Substitutions in a nanobody directed against RsfS

The target was the bacterial ribosomal silencing factor RsfS: MIRLLWKKKADDIVLLNLKKLSSMTDYFVICSAGSDIHARVLADTVMEGLKGKAEVSHIEGYDGGKWILIDCYQVVLHIFRPEVREYYALERLWGDAPREDFPEG

The starting nanobody, numbered sequentially along its chain, was: QVQLVESGGGLVQAGGSLRLSCAASGRTFLINLSGWFRQAPGKEREFVAAIDLLLGSTYYADSVKGRFTISRDNAKNTVYLQMNSLKPEDTAVYYCAASFTPLEPGEESAYSYWGQGTQVTVSS

Predicted complex (target, then binder):
Amino acid sequence: MIRLLWKKKADDIVLLNLKKLSSMTDYFVICSAGSDIHARVLADTVMEGLKGKAEVSHIEGYDGGKWILIDCYQVVLHIFRPEVREYYALERLWGDAPREDFPEG
Amino acid sequence: QVQLVESGGGLVQAGGSLRLSCAASGRTFLINLSGWFRQAPGKEREFVAAIDLLLGSTYYADSVKGRFTISRDNAKNTVYLQMNSLKPEDTAVYYCAASFTPLEPGEESAYSYWGQGTQVTVSS
């Protein structure tokens, strides 16, 4: 998942390890997209990369492109426009989760 | 992967009160918006109230403002609609709805999960 996001130039990729905080999922992956179109491209790329490899429970927010959520059971991907990401600040809400940053590179 | 079950509906006299409950099960930790809609016979389904579960903000339709209160109990994964000063025009099937992203709380299309509805009847 993270490799696909890098390939398509997702910004500020963060992994939150929720294994000790939630029994419902293992990880949140949080990233930013520069536009609504970019967010949808990231979602499309991830969905294509998961085809035949992982089951997707739910996709939400695709048409709006401001907060796209892809629930893959063990991993939940959040693709935000930067202003929406700052407003809701999921990283602060889950501040007790071990965190790993994946800068471009 | 989220199921919503409404309860608390019934028959009540005008001026009375009811509290509706919406219990969520499944992957409930992803729910960040919960709301209530209602549909009277022969009418379109309309927004009643919503709560943004991340920020705690509440939203109400003008027709119920001041009479209805939406609240939550996170420990029970349950959202409540306290309905006071009920009127015959409040008679409808009340639906609980939920979404993972809290972006458009008054828009029916913003909600991905729906309960089966509970009947509220207000007699004059």

All structures and changes in binding described here were predicted by computation rather than observed in experiments.

The first mutant changed Leu54 to Met in the binder's CDR2 loop, and it was predicted to bind about as strongly as the starting design. Neither could be placed reliably on the target, so there were no contacts to compare. The starting design remained the baseline, the best design so far.

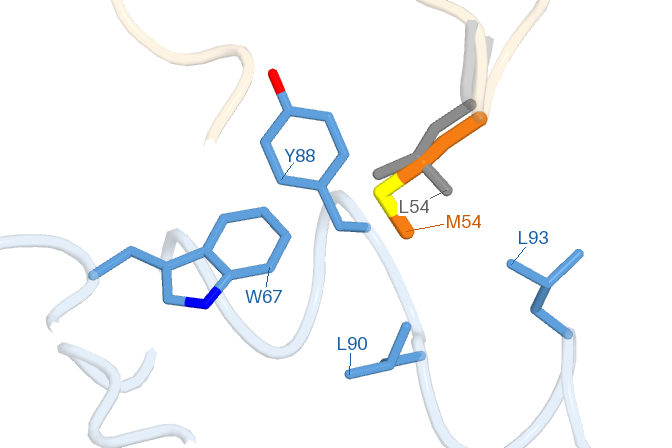
Leu54 to Met, with the old side chain gray, the new one orange, and target residues Trp67, Tyr88, Leu90 and Leu93 blue. In every panel, a dashed line is a polar contact in that particular model; a bond that most other predictions lack is treated as absent in the text.

With Phe29 to Gln in CDR1 and Leu54 to Ile in CDR2, predicted engagement with the target intensified, and this mutant became the baseline. A defined complex now emerged. Gln29 hydrogen-bonded to target Ser22 and lay against Met24 and Trp94, while Ile54 rested on the target's Trp67 and Tyr88. Glutamine offers an amide for hydrogen bonding that phenylalanine lacks, and isoleucine suits an aromatic surface, but neither substitution could be credited alone.

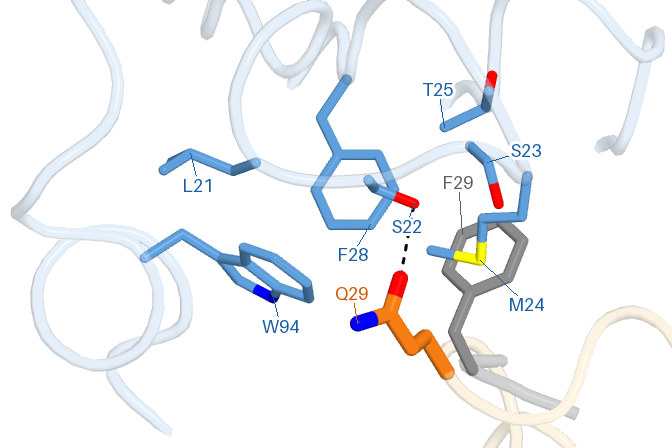
Phe29 to Gln, with target residues including Ser22, Met24 and Trp94.

Combining Leu30 to Ala in CDR1 with Pro102 to Asp in CDR3 seemed to diminish modelled affinity greatly. In the baseline, Leu30 had touched target Met24, Phe28 and Val76, and Pro102 had sat against target Trp67 and Tyr88. The mutant had no dependable placement and was discarded. Shrinking one nonpolar side chain, putting a charge against aromatic rings, or both could have been responsible.

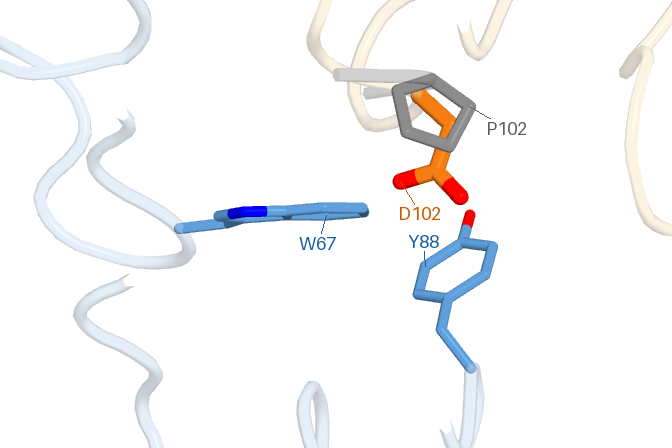
Pro102 to Asp, laid onto the earlier design's pose beside target Trp67 and Tyr88.

The paired substitutions Leu55 to Arg in CDR2 and Ser99 to Asn in CDR3 strengthened predicted binding, and both were carried forward. Arg55 kept leucine's contacts with target Tyr87 and Tyr88 and added a hydrogen bond to the Tyr87 backbone, a role suited to its hydrocarbon stem and polar tip. Asn99 bonded to target Glu60 as serine had, while binder Tyr113 lost its packing against target His58. The added bond was a plausible source of the gain, although Arg55 was not tested alone.

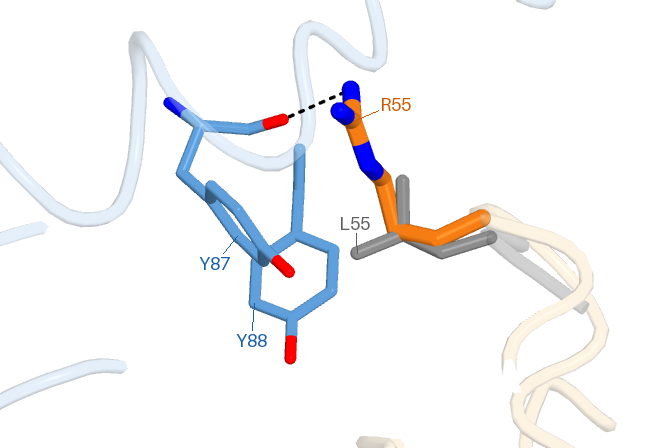
Leu55 to Arg beside target Tyr87 and Tyr88.

The Tyr113 to Asn mutant, altered in CDR3, was expected to bind less strongly and was set aside. Tyrosine had only grazed target His58, and asparagine made no lasting contact. Binder Ser112 even gained a hydrogen bond to target Glu60, so the contacts did not readily explain the decline.

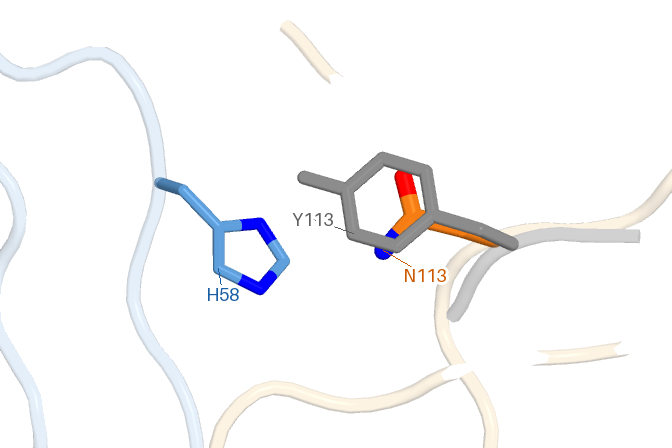
Tyr113 to Asn beside target His58.

With Tyr113 to Arg, computed engagement also faded, and the baseline stood. Arginine brushed target His58 just as lightly as tyrosine had. Taken together, the two replacements suggested that the aromatic ring mattered in a way its sparse contacts did not show, perhaps by supporting the end of CDR3.

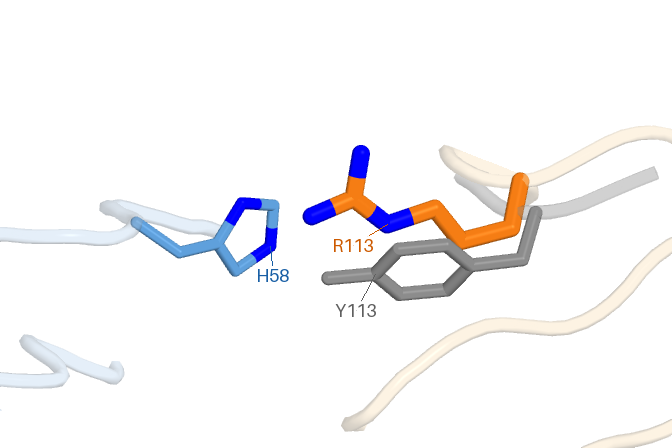
Tyr113 to Arg beside target His58.

Ile54 to Val in CDR2, together with Thr101 to Phe in CDR3, appeared to reduce predicted affinity sharply, and neither was kept. Ile54 had contacted target Trp67, Tyr88 and Leu93. Thr101 had bonded to target Glu60 through both backbone and side chain while touching Trp67 and Leu69. No convincing complex remained. A phenyl ring may have been too large for threonine's place, though the shorter valine could also have contributed.

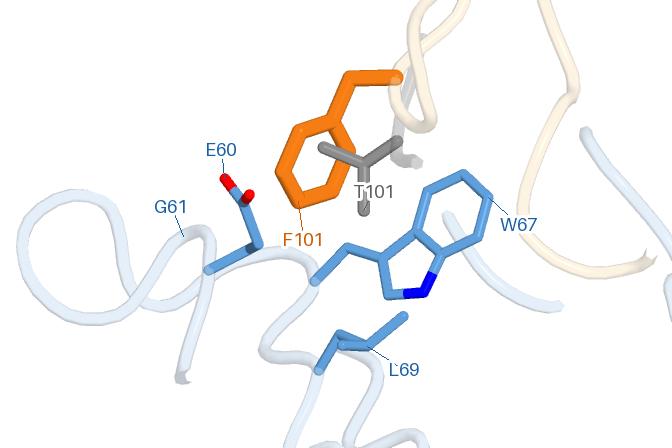
Thr101 to Phe among target Glu60, Gly61, Trp67 and Leu69.

A double substitution across CDR1 and CDR3, Leu30 to Glu and Thr101 to Ile, greatly weakened modelled binding and was dropped. The binder no longer had a clear position on the target. Leu30 had lain against target Phe28 and Val76, nonpolar neighbours that would poorly compensate a carboxylate for losing water. Isoleucine also added bulk and removed the hydroxyl that had bonded to target Glu60, and the two effects could not be separated.

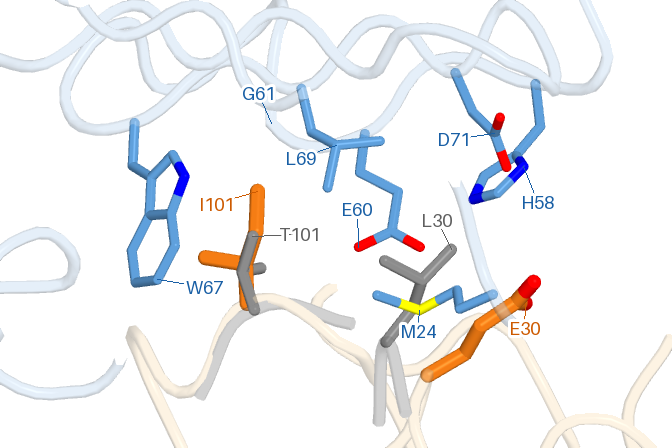
Leu30 to Glu and Thr101 to Ile, with target residues including Met24, Glu60, Trp67 and Leu69.

The Thr28 to Ser mutant, changed in the binder's CDR1, was predicted to bind about as strongly as the baseline, which was retained. Threonine had made only glancing contact with target Met24, and serine made none that persisted, although binder Tyr113 settled against target His58. The lost methyl group apparently contributed little.

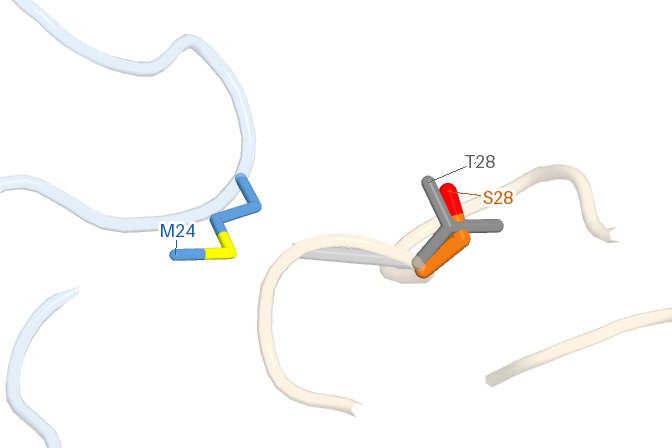
Binder Thr28 to Ser near target Met24.

With Pro102 to Gly in CDR3, expected engagement fell steeply, and proline was kept. Its ring had rested on target Trp67 and Tyr88, whereas the glycine mutant could not be positioned with confidence. Proline both supplies a nonpolar surface and restricts the backbone, and glycine does neither. This single substitution suggested that losing proline could also have sufficed to undermine the earlier Asp102 mutant.

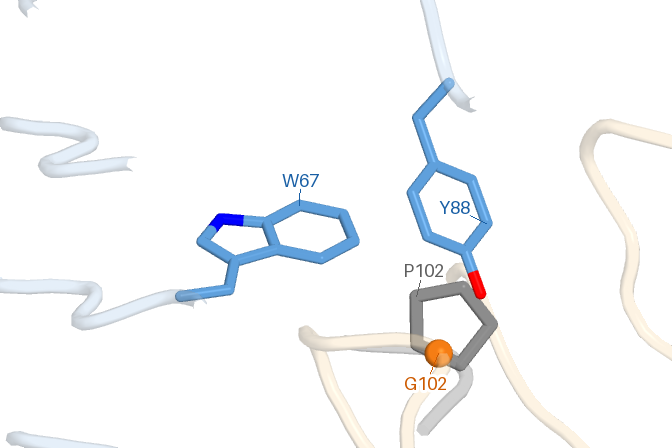
Pro102 to Gly beside target Trp67 and Tyr88.

Leu30 to Phe in CDR1 seemed to diminish computed affinity and was not adopted. Leucine had touched target Phe28 and Val76; phenylalanine kept the first contact but exchanged the second for Met24 and Thr25. Binder Tyr113 gained packing and a hydrogen bond with target His58, without offsetting the change. The flat ring probably fitted this site less well than a branched aliphatic chain.

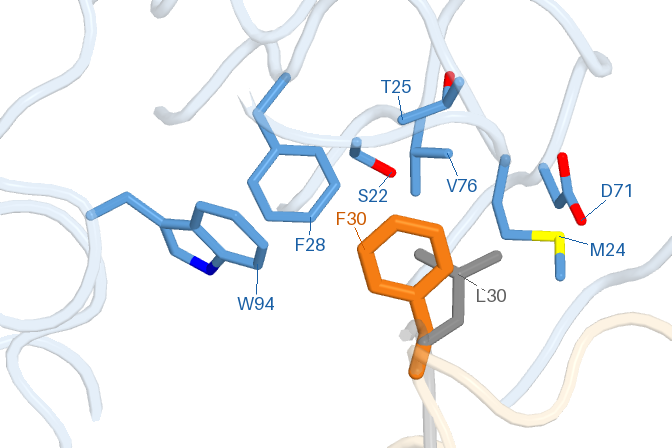
Leu30 to Phe, with target residues including Met24, Thr25, Phe28 and Val76.

Two charged substitutions, Gln29 to Glu in CDR1 and Ile54 to Arg in CDR2, severely weakened predicted binding and were rejected. Gln29 had hydrogen-bonded to target Ser22 and the Leu21 backbone, and Ile54 had occupied the target's Trp67, Tyr88 and Leu93 patch. The mutant yielded no reliable complex. Glutamate cannot donate a hydrogen bond as glutamine can, and arginine brought charge and length to a largely nonpolar site, so either might have been responsible.

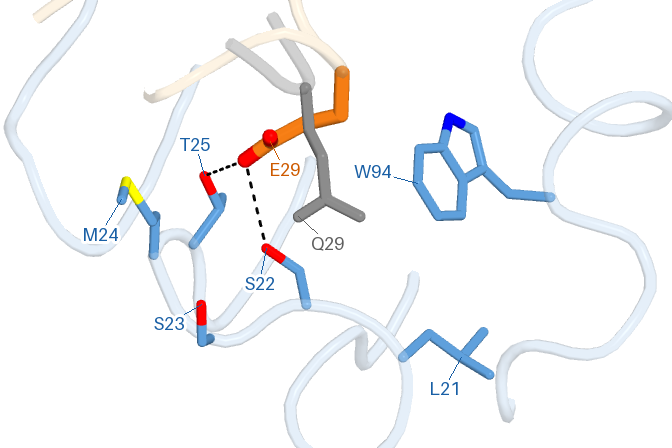
Gln29 to Glu, with target residues including Leu21, Ser22, Met24 and Trp94.

The Thr101 to Val mutant was predicted to bind more strongly and became the baseline. Valine lay against target Glu60 and Trp67, giving up threonine's hydrogen bonds to Glu60 and its contact with Leu69. Elsewhere in CDR3, Phe100 lost its contacts with target Glu60, but Asn99 gained packing and Ser112 a hydrogen bond there, and Tyr113 packed against target His58. Valine has nearly threonine's shape, with a methyl replacing the hydroxyl. The site apparently welcomed a compact nonpolar group, whereas the larger Phe and Ile had fared badly, albeit in double mutants.

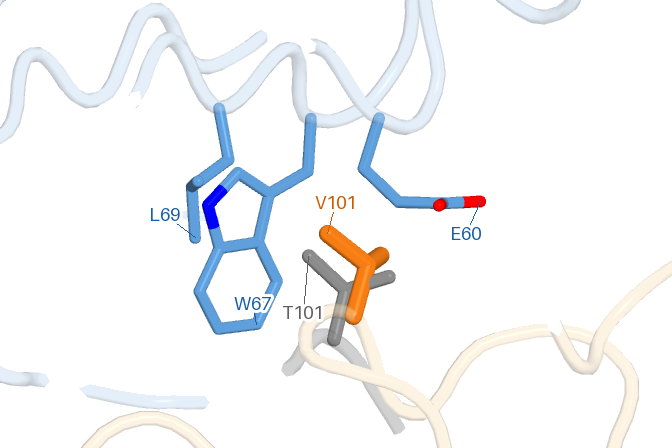
Thr101 to Val among target Glu60, Trp67 and Leu69.

With Asn99 to Ala and Phe100 to Ser in CDR3, modelled engagement intensified, and both entered the baseline. Ala99 scarcely reached target Glu60, to which asparagine had bonded. Ser100 lost phenylalanine's contact with target His58 but kept Leu69, and the backbones of Ser100 and Val101 now both bonded to target Glu60. In CDR1, Arg27 moved its hydrogen bond from target Met24 to Thr25, Gln29 shifted from target Met24 to Trp94, and Leu30 lost contact with Met24. The smaller pair may have let the CDR3 backbone approach the target more favorably.

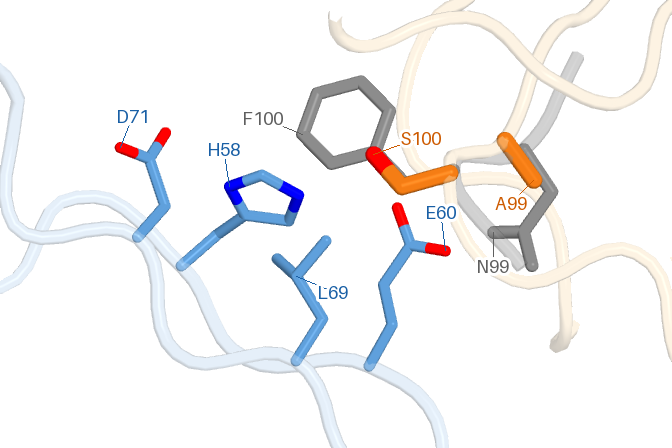
Asn99 to Ala and Phe100 to Ser near target His58, Glu60, Leu69 and Asp71.

Ile54 to Phe in CDR2 with Leu103 to Trp in CDR3 appeared to cut predicted affinity drastically, and the baseline was unchanged. Ile54 had touched target Tyr88, and Leu103 had fitted against target Lys66, Val84 and Tyr88. The mutant had no well-defined binding position. Enlarging two neighbours of the same tyrosine may have crowded it, although either ring alone might have done so.

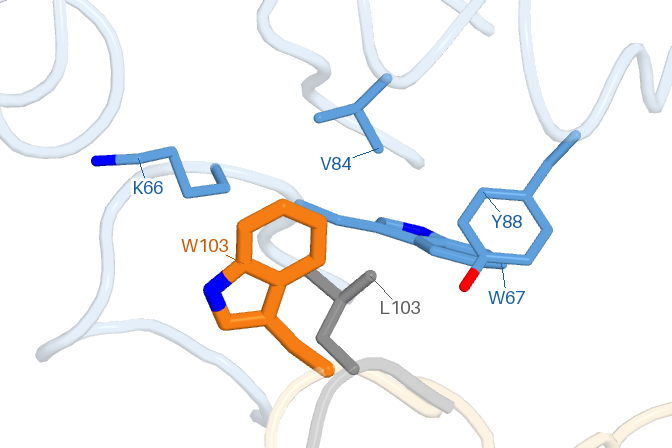
Leu103 to Trp among target Lys66, Trp67, Val84 and Tyr88.

The adjacent CDR3 substitutions Ala99 to Asn and Ser100 to Tyr weakened computed binding and were not retained. Asn99 recovered its hydrogen bond to target Glu60, Tyr100 lay on target His58 and Leu69, and binder Gln1 bonded to target Tyr73. However, both backbone bonds from binder positions 100 and 101 to Glu60 disappeared, and binder Arg27 and Gln29 returned to target Met24. This near reversal supported the inference that a small pair here favored backbone bonding.

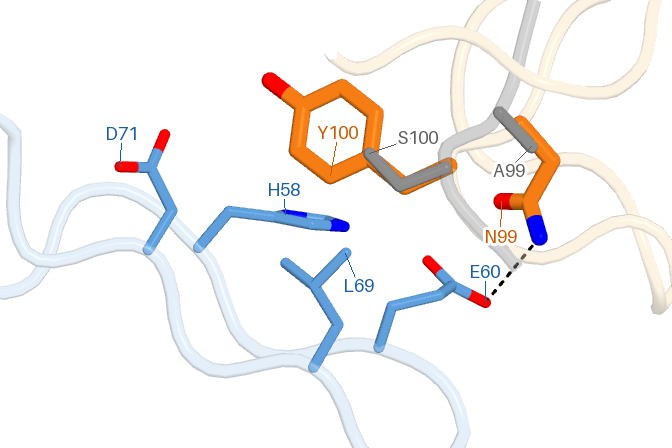
Ala99 to Asn and Ser100 to Tyr near target His58, Glu60, Leu69 and Asp71.

The Gly106 to Leu mutant, also in CDR3, was expected to bind about as strongly as the baseline, so glycine stayed. Neither residue made sustained contact with the target, and the added hydrophobic surface presumably had no partner there.

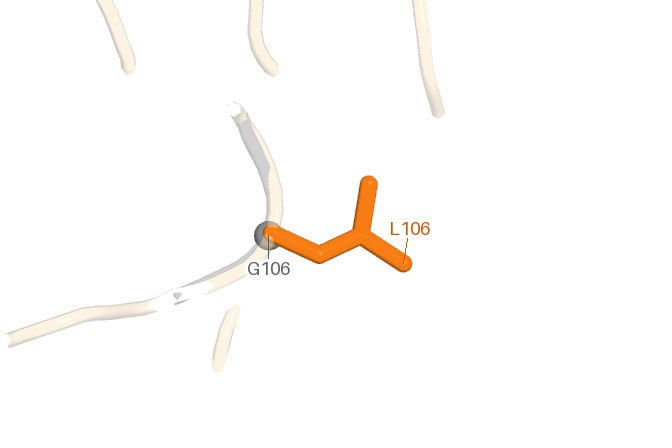
Gly106 to Leu, with no target residue near enough to be drawn.

With Gly26 to Met in CDR1, predicted engagement grew stronger, and the substitution was kept. Glycine had skimmed target Met24, while methionine had no stable target contact, so direct packing did not explain the gain. Nearby, binder Arg27 switched its hydrogen bond from target Thr25 to the Met24 backbone, and binder Gln29 and Leu30 both gained contact with Met24, with Leu30 leaving target Val76. Replacing a flexible glycine may have reshaped the loop.

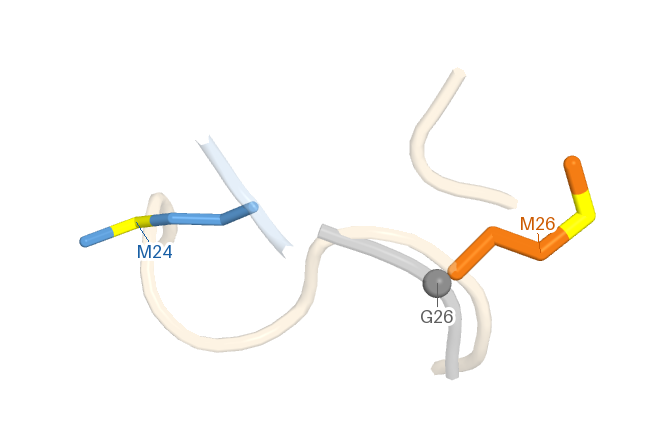
Gly26 to Met near target Met24.

This last mutant was the best design overall, with a confidently modelled interface and far better predicted binding than the start. It carried Met26, Gln29, Ile54, Arg55, Ala99, Ser100 and Val101 in the sequence: QVQLVESGGGLVQAGGSLRLSCAASMRTQLINLSGWFRQAPGKEREFVAAIDLIRGSTYYADSVKGRFTISRDNAKNTVYLQMNSLKPEDTAVYYCAAASVPLEPGEESAYSYWGQGTQVTVSS

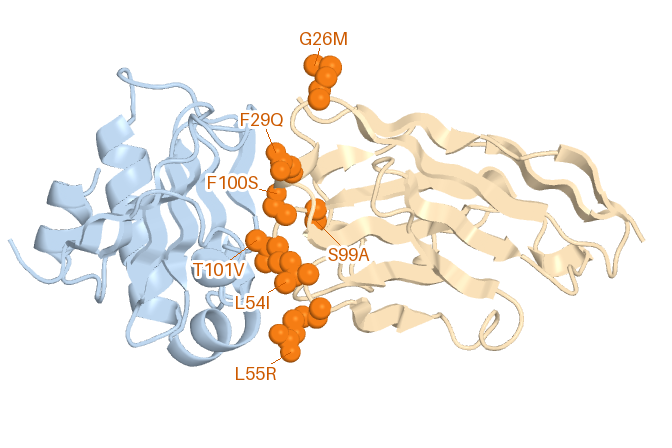
The final complex, with the target pale blue, the binder pale orange, and side chains that differ from the start as orange spheres.

The predictions favored a binder that covered the target's Trp67 and Tyr88 region with modestly sized nonpolar side chains: Ile54, Val101, Leu103 and especially Pro102. Around these, binder Asp52 hydrogen-bonded to target Tyr88, and the long Arg55 reached the backbone of target Tyr87. Small residues at binder positions 99 and 100 went with backbone bonds to target Glu60, which binder Ser112 also engaged, and tyrosine was preferred at 113, beside target His58.

In CDR1, the favored arrangement placed the Gln29 amide at target Ser22 and the aliphatic Leu30 against target Met24, with Met26 apparently helping indirectly. Binder Arg27 formed a salt bridge with target Asp71, and framework Gln1 bonded to target Ser57 and Tyr73, though neither was varied. The predictions argued against replacing Pro102 or Tyr113, putting phenylalanine at 30, or pairing Asn99 with an aromatic residue at 100. Less certainly, since the evidence came from double mutants, they also disfavored charges at 29, 30 and 54 and bulky rings at 54, 101 and 103.